Mutations in an antibody Fv against the archaeal UPF0235 protein ANME2D_00529

Target sequence: MKDAVKQVRDGVILDLEISPGAKETDVSGYNPWRKRIEIRLSERAEKGRANDQLISFLSGLLNVSSRNIQIVAGLTSSRKSVKIIGVRAQEILKVLTER

Starting Fv: VH: QVQLVQSGAEVKKPGASVKVSCKASGYTDDFDSMHWVRQAPGQGLEWMGWINPGSGVTNYAQKVQGRVTMTADTSTSTAYMDLRSLRSDDTAVYYCARYDDYYNEEVWGQGTTVTVSS VL: DIVMTQTPLSLSVTPGQPASISCKSSQSLLEYDGNDYLYWYLQKPGQPPQLLIYEVSNRASGVPDRFSGSGSGTDFTLKISRVEAEDVGIYYCMQNAFNIATFGQGTKVEIK

Here is the predicted structure of the unmutated complex.
Amino acid sequence: MKDAVKQVRDGVILDLEISPGAKETDVSGYNPWRKRIEIRLSERAEKGRANDQLISFLSGLLNVSSRNIQIVAGLTSSRKSVKIIGVRAQEILKVLTER
Amino acid sequence: QVQLVQSGAEVKKPGASVKVSCKASGYTDDFDSMHWVRQAPGQGLEWMGWINPGSGVTNYAQKVQGRVTMTADTSTSTAYMDLRSLRSDDTAVYYCARYDDYYNEEVWGQGTTVTVSS
Amino acid sequence: DIVMTQTPLSLSVTPGQPASISCKSSQSLLEYDGNDYLYWYLQKPGQPPQLLIYEVSNRASGVPDRFSGSGSGTDFTLKISRVEAEDVGIYYCMQNAFNIATFGQGTKVEIK
């Protein structure tokens, strides 16, 4: 899982694999081949709905303001990279692994 | 290819404020932070803080917390550093710098000399 | 507070000879992702600083291979295998492990 979490100068970048249209929204696992954290979203992929839900979900999960969460790659793709501003990689990994 | 161009030199009195601008020429995105670093005459580099232009999130060095405000205008690719309640020991060259976390490239502005004297 | 301590603070080097600069941090810079976020900068006379080395040992674009960085945790070293006249200036280490940046005091390198 640590291979999907990179410390940068103003925060952390997460590499994600998104599955929209699921029954529930959660962290569903980790793909060691793709080195991506797997996240299911209940919203559909269209018109940024899944992206909005992803940001809201991460905001609640990580206890950070949604304005501190930026999709920096893969805006229209299931493989996304998300930047979380003002946090450290160790804090993020603790939240993700202790669930 | 990206260049950072800063505003011109300033002479200020103690108690005044200064606002330094830093404009990116060429393509930039909103995801990389802009750092501000100052250097007093004959002294080393002192980090002042960063702003993330896309989110507006800031983080300030403890020494300047409460006197500094960093802002960015993404429509003009310009960052600003506003330092208030100036003292003579704020006399320095003020630099902006941008680090591209994806390509590990860094660009510095040319520096802005701020002189605080009575 | 992370304190970055450089030694020596001044270096006078014969052209073509090696130089070595030490940077020590008051606490480990190693992040959980396995990287040390330690950087080296050169400020040539009358110029802004320029990045030489990122993440301990990686040369920035256009930096000659006579510059090398090493170290981990709290102890880091910049080496110049053969000092040239264009290498004159002040060298700074900088850490960025905790969403803040801290510079060392600088090491002035001169040609004698």

The site on ANME2D_00529 centred on the strand and loop from Q7 to D10, flanked by Q70, V72 and the stretch from K83 to L93. Antibody residues are marked heavy or light and numbered sequentially along each chain; unmarked residues belong to the target. All structures and outcomes were computational predictions, and none was confirmed by experiment. Each step was made on, and compared with, the best design so far, the incumbent.

1. Light N99->L replaced a CDR-H3-neighbouring residue in CDR-L3 that hydrogen-bonded to Q7 and the backbone of V87. The mutant ranked better and became the incumbent. Leucine lay against D10, G86, V87 and R88, suggesting that covering these loops was worth more than the polar bonds.

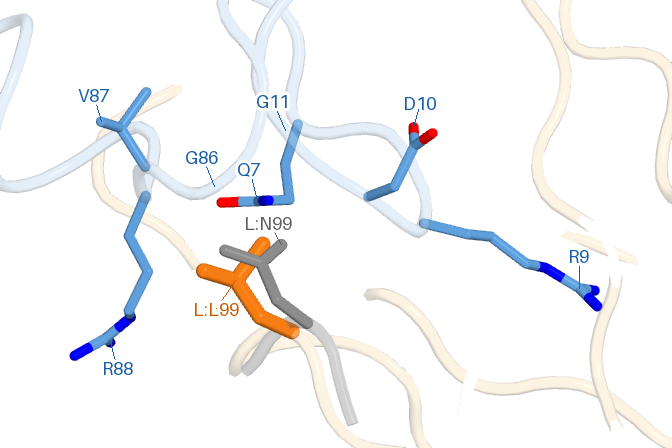
Light N99->L beside Q7, D10, V87 and R88, with the old side chain gray, the new one orange and target residues blue. In every panel, a dashed line is a polar contact in that particular model; some don't hold up in repeat predictions, and the text doesn't count them.

2. Heavy S55->Y enlarged a CDR-H2 serine that grazed R67, N68, Q70 and I85. It ranked far worse. No reliable pose emerged, so crowding by the ring remained a conjecture.

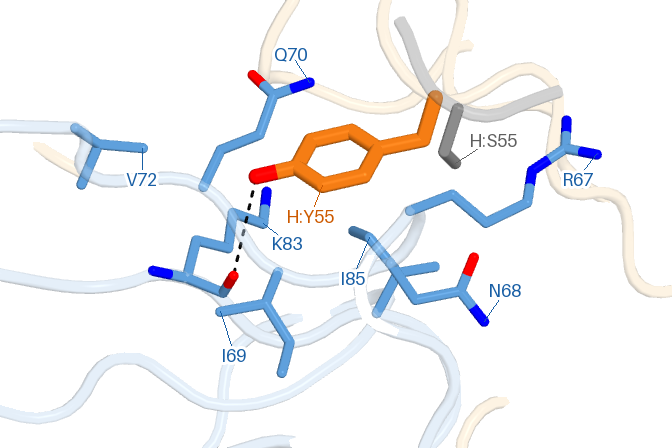
Heavy S55->Y near R67, N68, Q70 and I85.

3. Heavy D101->F removed a CDR-H3 aspartate that touched V8 and formed a salt bridge with K83, but lay near the like-charged D10. The ranking hardly moved, and the incumbent stayed. The ring met V8 and I13, perhaps offsetting the loss of the bridge and of light-chain contacts with Q7 and R9.

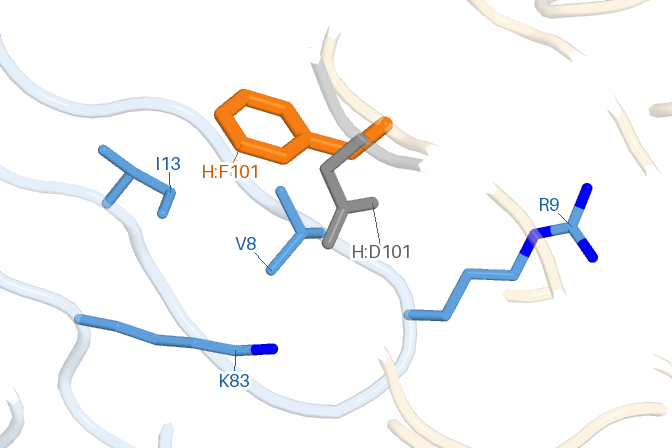
Heavy D101->F with V8, I13 and K83.

4. Light Y32->F took the hydroxyl from a CDR-L1 ring resting against Q90. This design ranked better and was carried forward. Phenylalanine reached both Q90 and L93, regaining a leucine contact seen in the starting design; the less polar ring probably suited this helix.

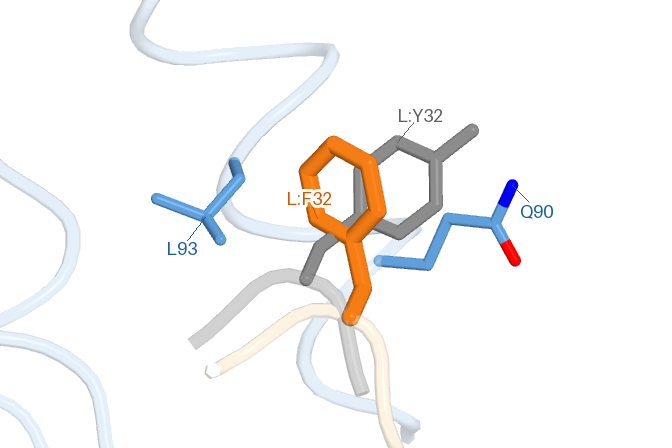
Light Y32->F beside Q90 and L93.

5. Heavy D32->H altered a CDR-H1 residue in faint contact with K83. It ranked about the same and was not kept. Histidine was equally peripheral, which may explain the indifference, although heavy F31 lost its contact with Q70.

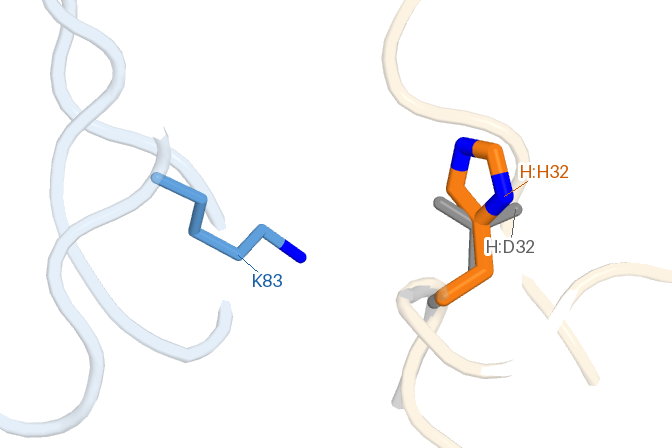
Heavy D32->H near K83.

6. Heavy S55->D put a charge where serine now made a backbone hydrogen bond with R67. The design ranked far worse and could not be placed with confidence. Since tyrosine had also failed, the position appeared to prefer a small, neutral residue.

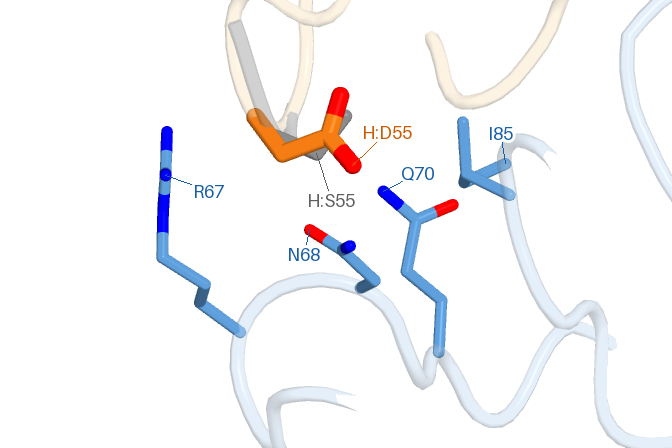
Heavy S55->D with R67, N68 and Q70.

7. Heavy D101->W exchanged the aspartate contacting V8 and K83 for a large aromatic. The result ranked level with the incumbent, which stayed. Tryptophan spanned V8, I13 and V72, and light A97 gained a backbone hydrogen bond with Q7. Again, hydrophobic contact seemed only to compensate for the salt bridge.

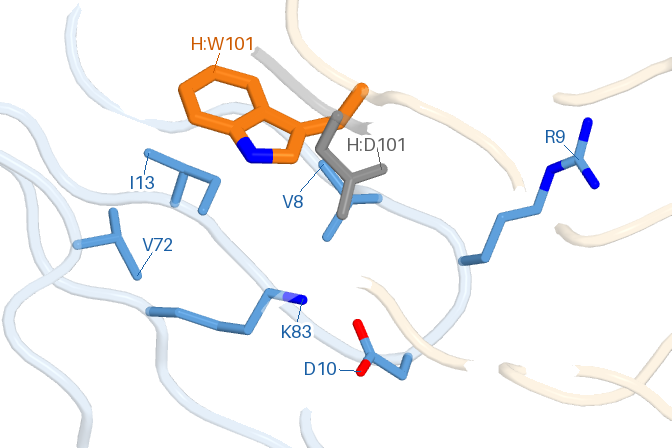
Heavy D101->W among V8, I13, V72 and K83.

8. Heavy D32->E, at the fringe of K83, was paired with light L99->Y, where leucine covered D10 and G86 to R88. Together they ranked far worse. Glutamate stayed peripheral, while tyrosine added contacts with R9 and G11 and hydrogen bonds to Q7 and the V87 and R88 backbones. However, heavy D101 lost its bridge to K83, light E31 its Q7 contact and light N96 its bond to R9. The ring may have displaced its neighbours, though neither mutation was tested alone.

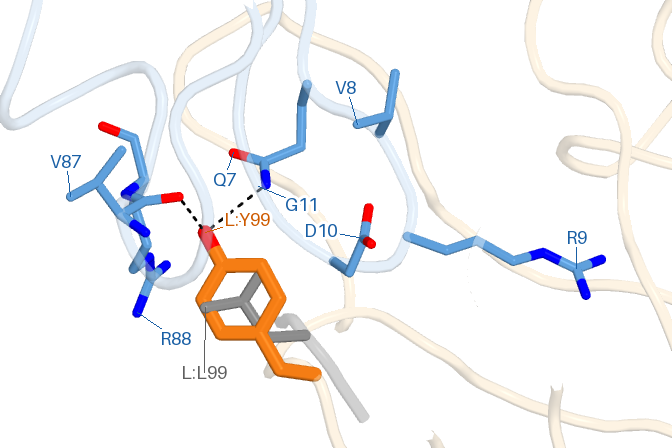
Light L99->Y among Q7, R9, D10, V87 and R88.

9. Heavy G56->Y changed a CDR-H2 glycine without a stable contact, and heavy E106->Q neutralised a CDR-H3 salt bridge to R9. The pair ranked far worse. Tyrosine reached R67, glutamine only skimmed R9, and heavy D101 shifted from K83 to R9. Losing the charge pairs was a plausible cause, although replacing glycine could also have strained its loop.

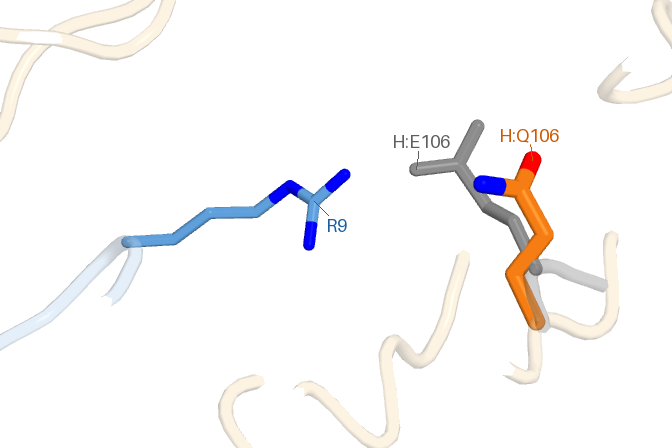
Heavy E106->Q beside R9.

10. Heavy G54->N and light A97->W enlarged residues that brushed Q70 and R88, respectively. The ranking was far worse. Asparagine gained nothing and tryptophan found no lasting partner, while light L99 lost V87 and R88 and light N96 lost its bond to R9. Bulk may have distorted CDR-L3, though the heavy mutation could have contributed.

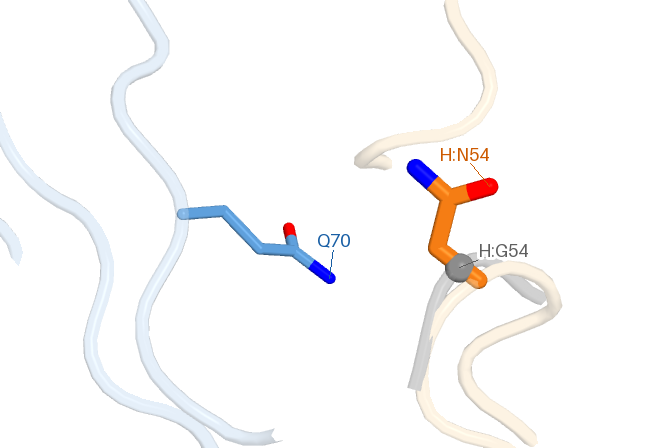
Heavy G54->N near Q70.

11. Heavy G54->Q, at the edge of Q70, accompanied light N96->D, at an asparagine hydrogen-bonded to R9. This combination ranked worse. Glutamine remained marginal, and aspartate formed a salt bridge with R9. These contacts did not explain the decline; loss of the flexible glycine, shared with the previous step, was one possibility.

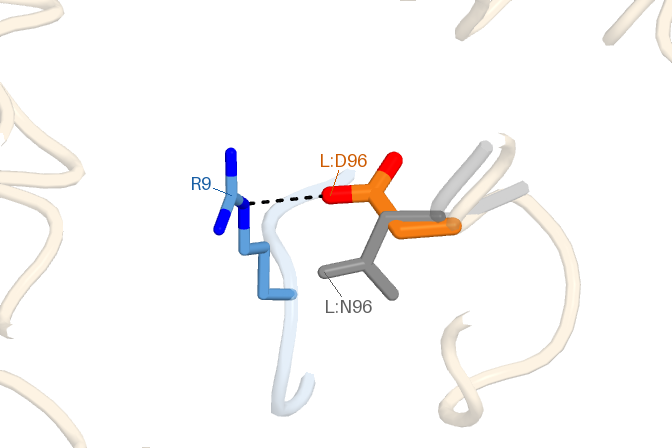
Light N96->D beside R9.

12. Heavy N52->Y replaced a CDR-H2 asparagine that lay against I85 and hydrogen-bonded to D10 and Q70. It ranked worse. Tyrosine kept Q70 and I85 but lost D10. New bonds from heavy S33 to D10 and heavy S55 to N68 apparently could not substitute for the compact bridging amide.

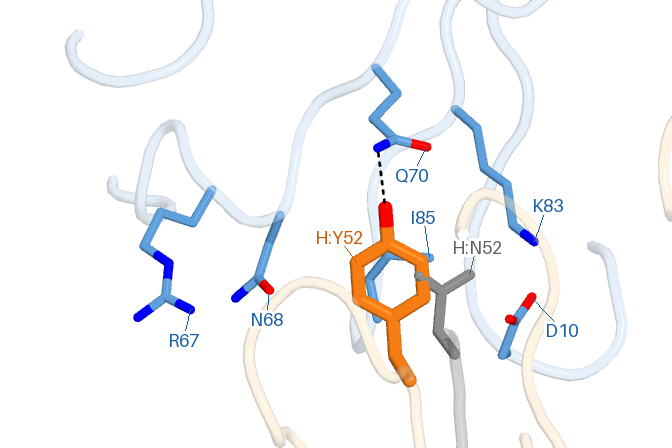
Heavy N52->Y with D10, Q70 and I85.

13. Heavy S33->T modified a contact with D10, while light E31->R reversed a charge that touched Q7 and paired with R88. The double mutant ranked worse. Threonine hydrogen-bonded to D10, but arginine held no contact, plausibly repelled by R88. Despite added packing elsewhere, the bonds from heavy F31 to K83 and light N96 to R9 disappeared. Neither mutation could be blamed alone.

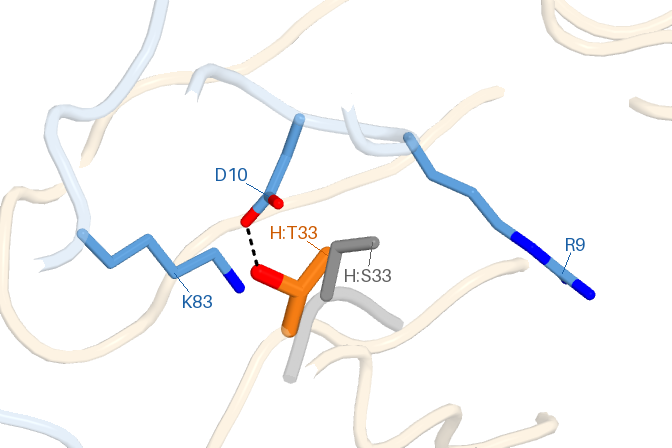
Heavy S33->T near R9, D10 and K83.

14. Heavy D101->E lengthened the acid contacting V8 and K83, and heavy Y102->F altered a neighbour with no persistent contact. The design ranked better, and both mutations entered the incumbent. Glutamate kept V8 and traded the salt bridge for a hydrogen bond to the R9 backbone, while phenylalanine settled on I13 and V72. Combining a polar anchor with hydrophobic cover may have achieved what aromatics at heavy 101 had not, but the contributions were not separated.

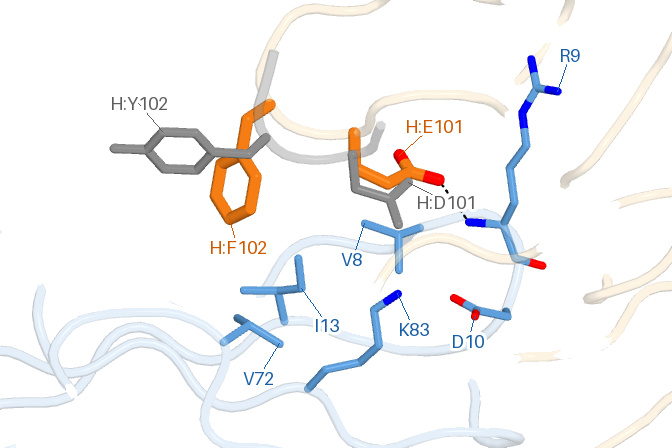
Heavy D101->E and heavy Y102->F with V8, R9, I13 and V72.

15. Light D33->N neutralised a CDR-L1 aspartate hydrogen-bonded to the Q7 backbone. With the rank essentially unchanged, it was set aside. Asparagine merely grazed K2 and V5, but light F32 reached K2 and light N96 bonded to the R9 backbone, possibly in compensation.

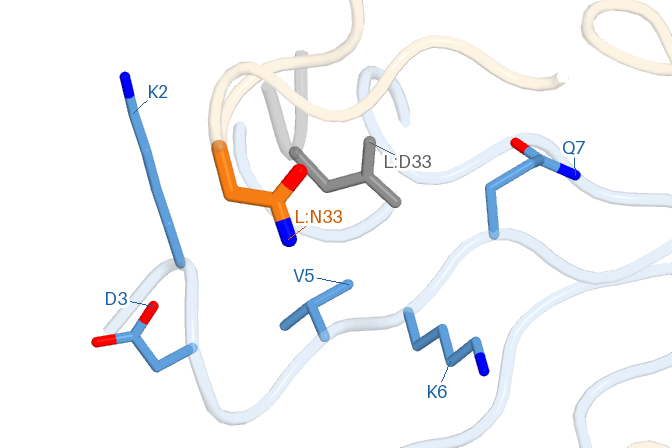
Light D33->N near K2, V5 and Q7.

16. Heavy F31->H changed a CDR-H1 residue that lay on Q70 and V72 and made a backbone hydrogen bond with K83; light D33->N again replaced the aspartate bonded to Q7. The pair ranked about the same and was not retained. Histidine preserved the contacts of phenylalanine. The light chain loosened around Q7, perhaps balanced once more by light N96 bonding to the R9 backbone.

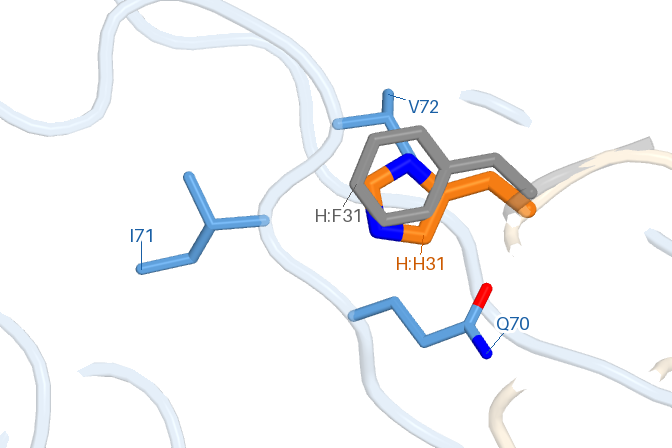
Heavy F31->H beside Q70, I71 and V72.

17. Heavy F31->H was then made alone, at the same contacts with Q70, V72 and K83. It ranked on a par with the incumbent, which remained. Those contacts all survived, suggesting that either flat ring could serve against this strand.

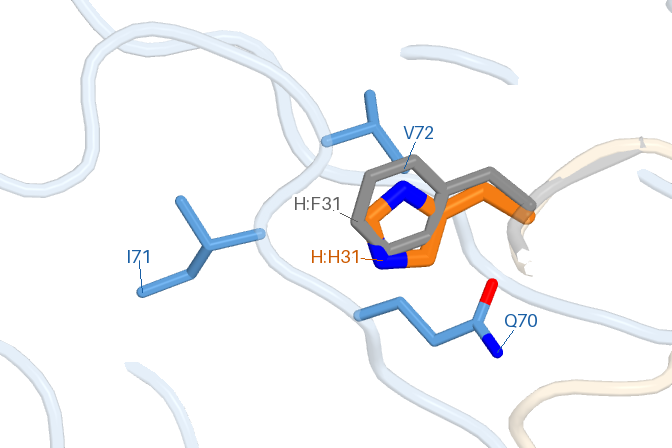
Heavy F31->H with Q70 to V72.

18. Heavy Y99->E substituted an acid for a CDR-H3 ring lying against R9. The mutant ranked worse. Glutamate kept the contact and added a salt bridge, but heavy E101 moved from the R9 backbone to K83, and light E31 and light D33 lost their Q7 contacts. Another acid near heavy E101 and heavy E106 may have unsettled the network.

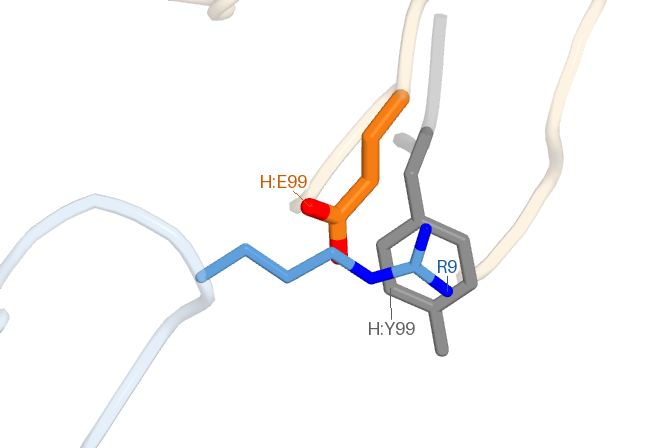
Heavy Y99->E beside R9.

The best design was that of step 14, carrying light N99->L, light Y32->F, heavy D101->E and heavy Y102->F. It ranked far better than the start, and its interface was predicted with moderate confidence.

Final Fv: VH: QVQLVQSGAEVKKPGASVKVSCKASGYTDDFDSMHWVRQAPGQGLEWMGWINPGSGVTNYAQKVQGRVTMTADTSTSTAYMDLRSLRSDDTAVYYCARYDEFYNEEVWGQGTTVTVSS VL: DIVMTQTPLSLSVTPGQPASISCKSSQSLLEFDGNDYLYWYLQKPGQPPQLLIYEVSNRASGVPDRFSGSGSGTDFTLKISRVEAEDVGIYYCMQNAFLIATFGQGTKVEIK

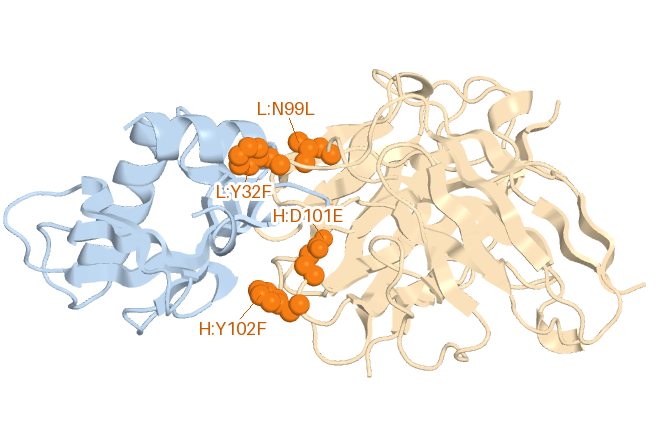
The final complex, with the target pale blue, the binder pale orange and side chains differing from the start as orange spheres.

Overall, the predictions favoured a binder that surrounded R9 with mixed chemistry: an acid at heavy 106, rings at heavy 99 and light 39, and hydrogen bonds from light Y41 and light N96. Around this centre they favoured moderately sized hydrophobic residues: leucine at light 99 against G86 to R88, phenylalanine at light 32 against Q90 and L93, and phenylalanine at heavy 102 against I13 and V72, together with glutamate at heavy 101. A compact amide at heavy 52 linked D10 to Q70, an acid at light 31 met R88, and heavy 31 accepted phenylalanine or histidine.

The predictions disfavoured bulk or negative charge at heavy 55, tyrosine at heavy 52 and further acids around R9. Less certainly, because the mutations came in pairs, they argued against large aromatics at light 97 and 99, replacing the glycines at heavy 54 and 56, and removing the acids paired with R9 and R88.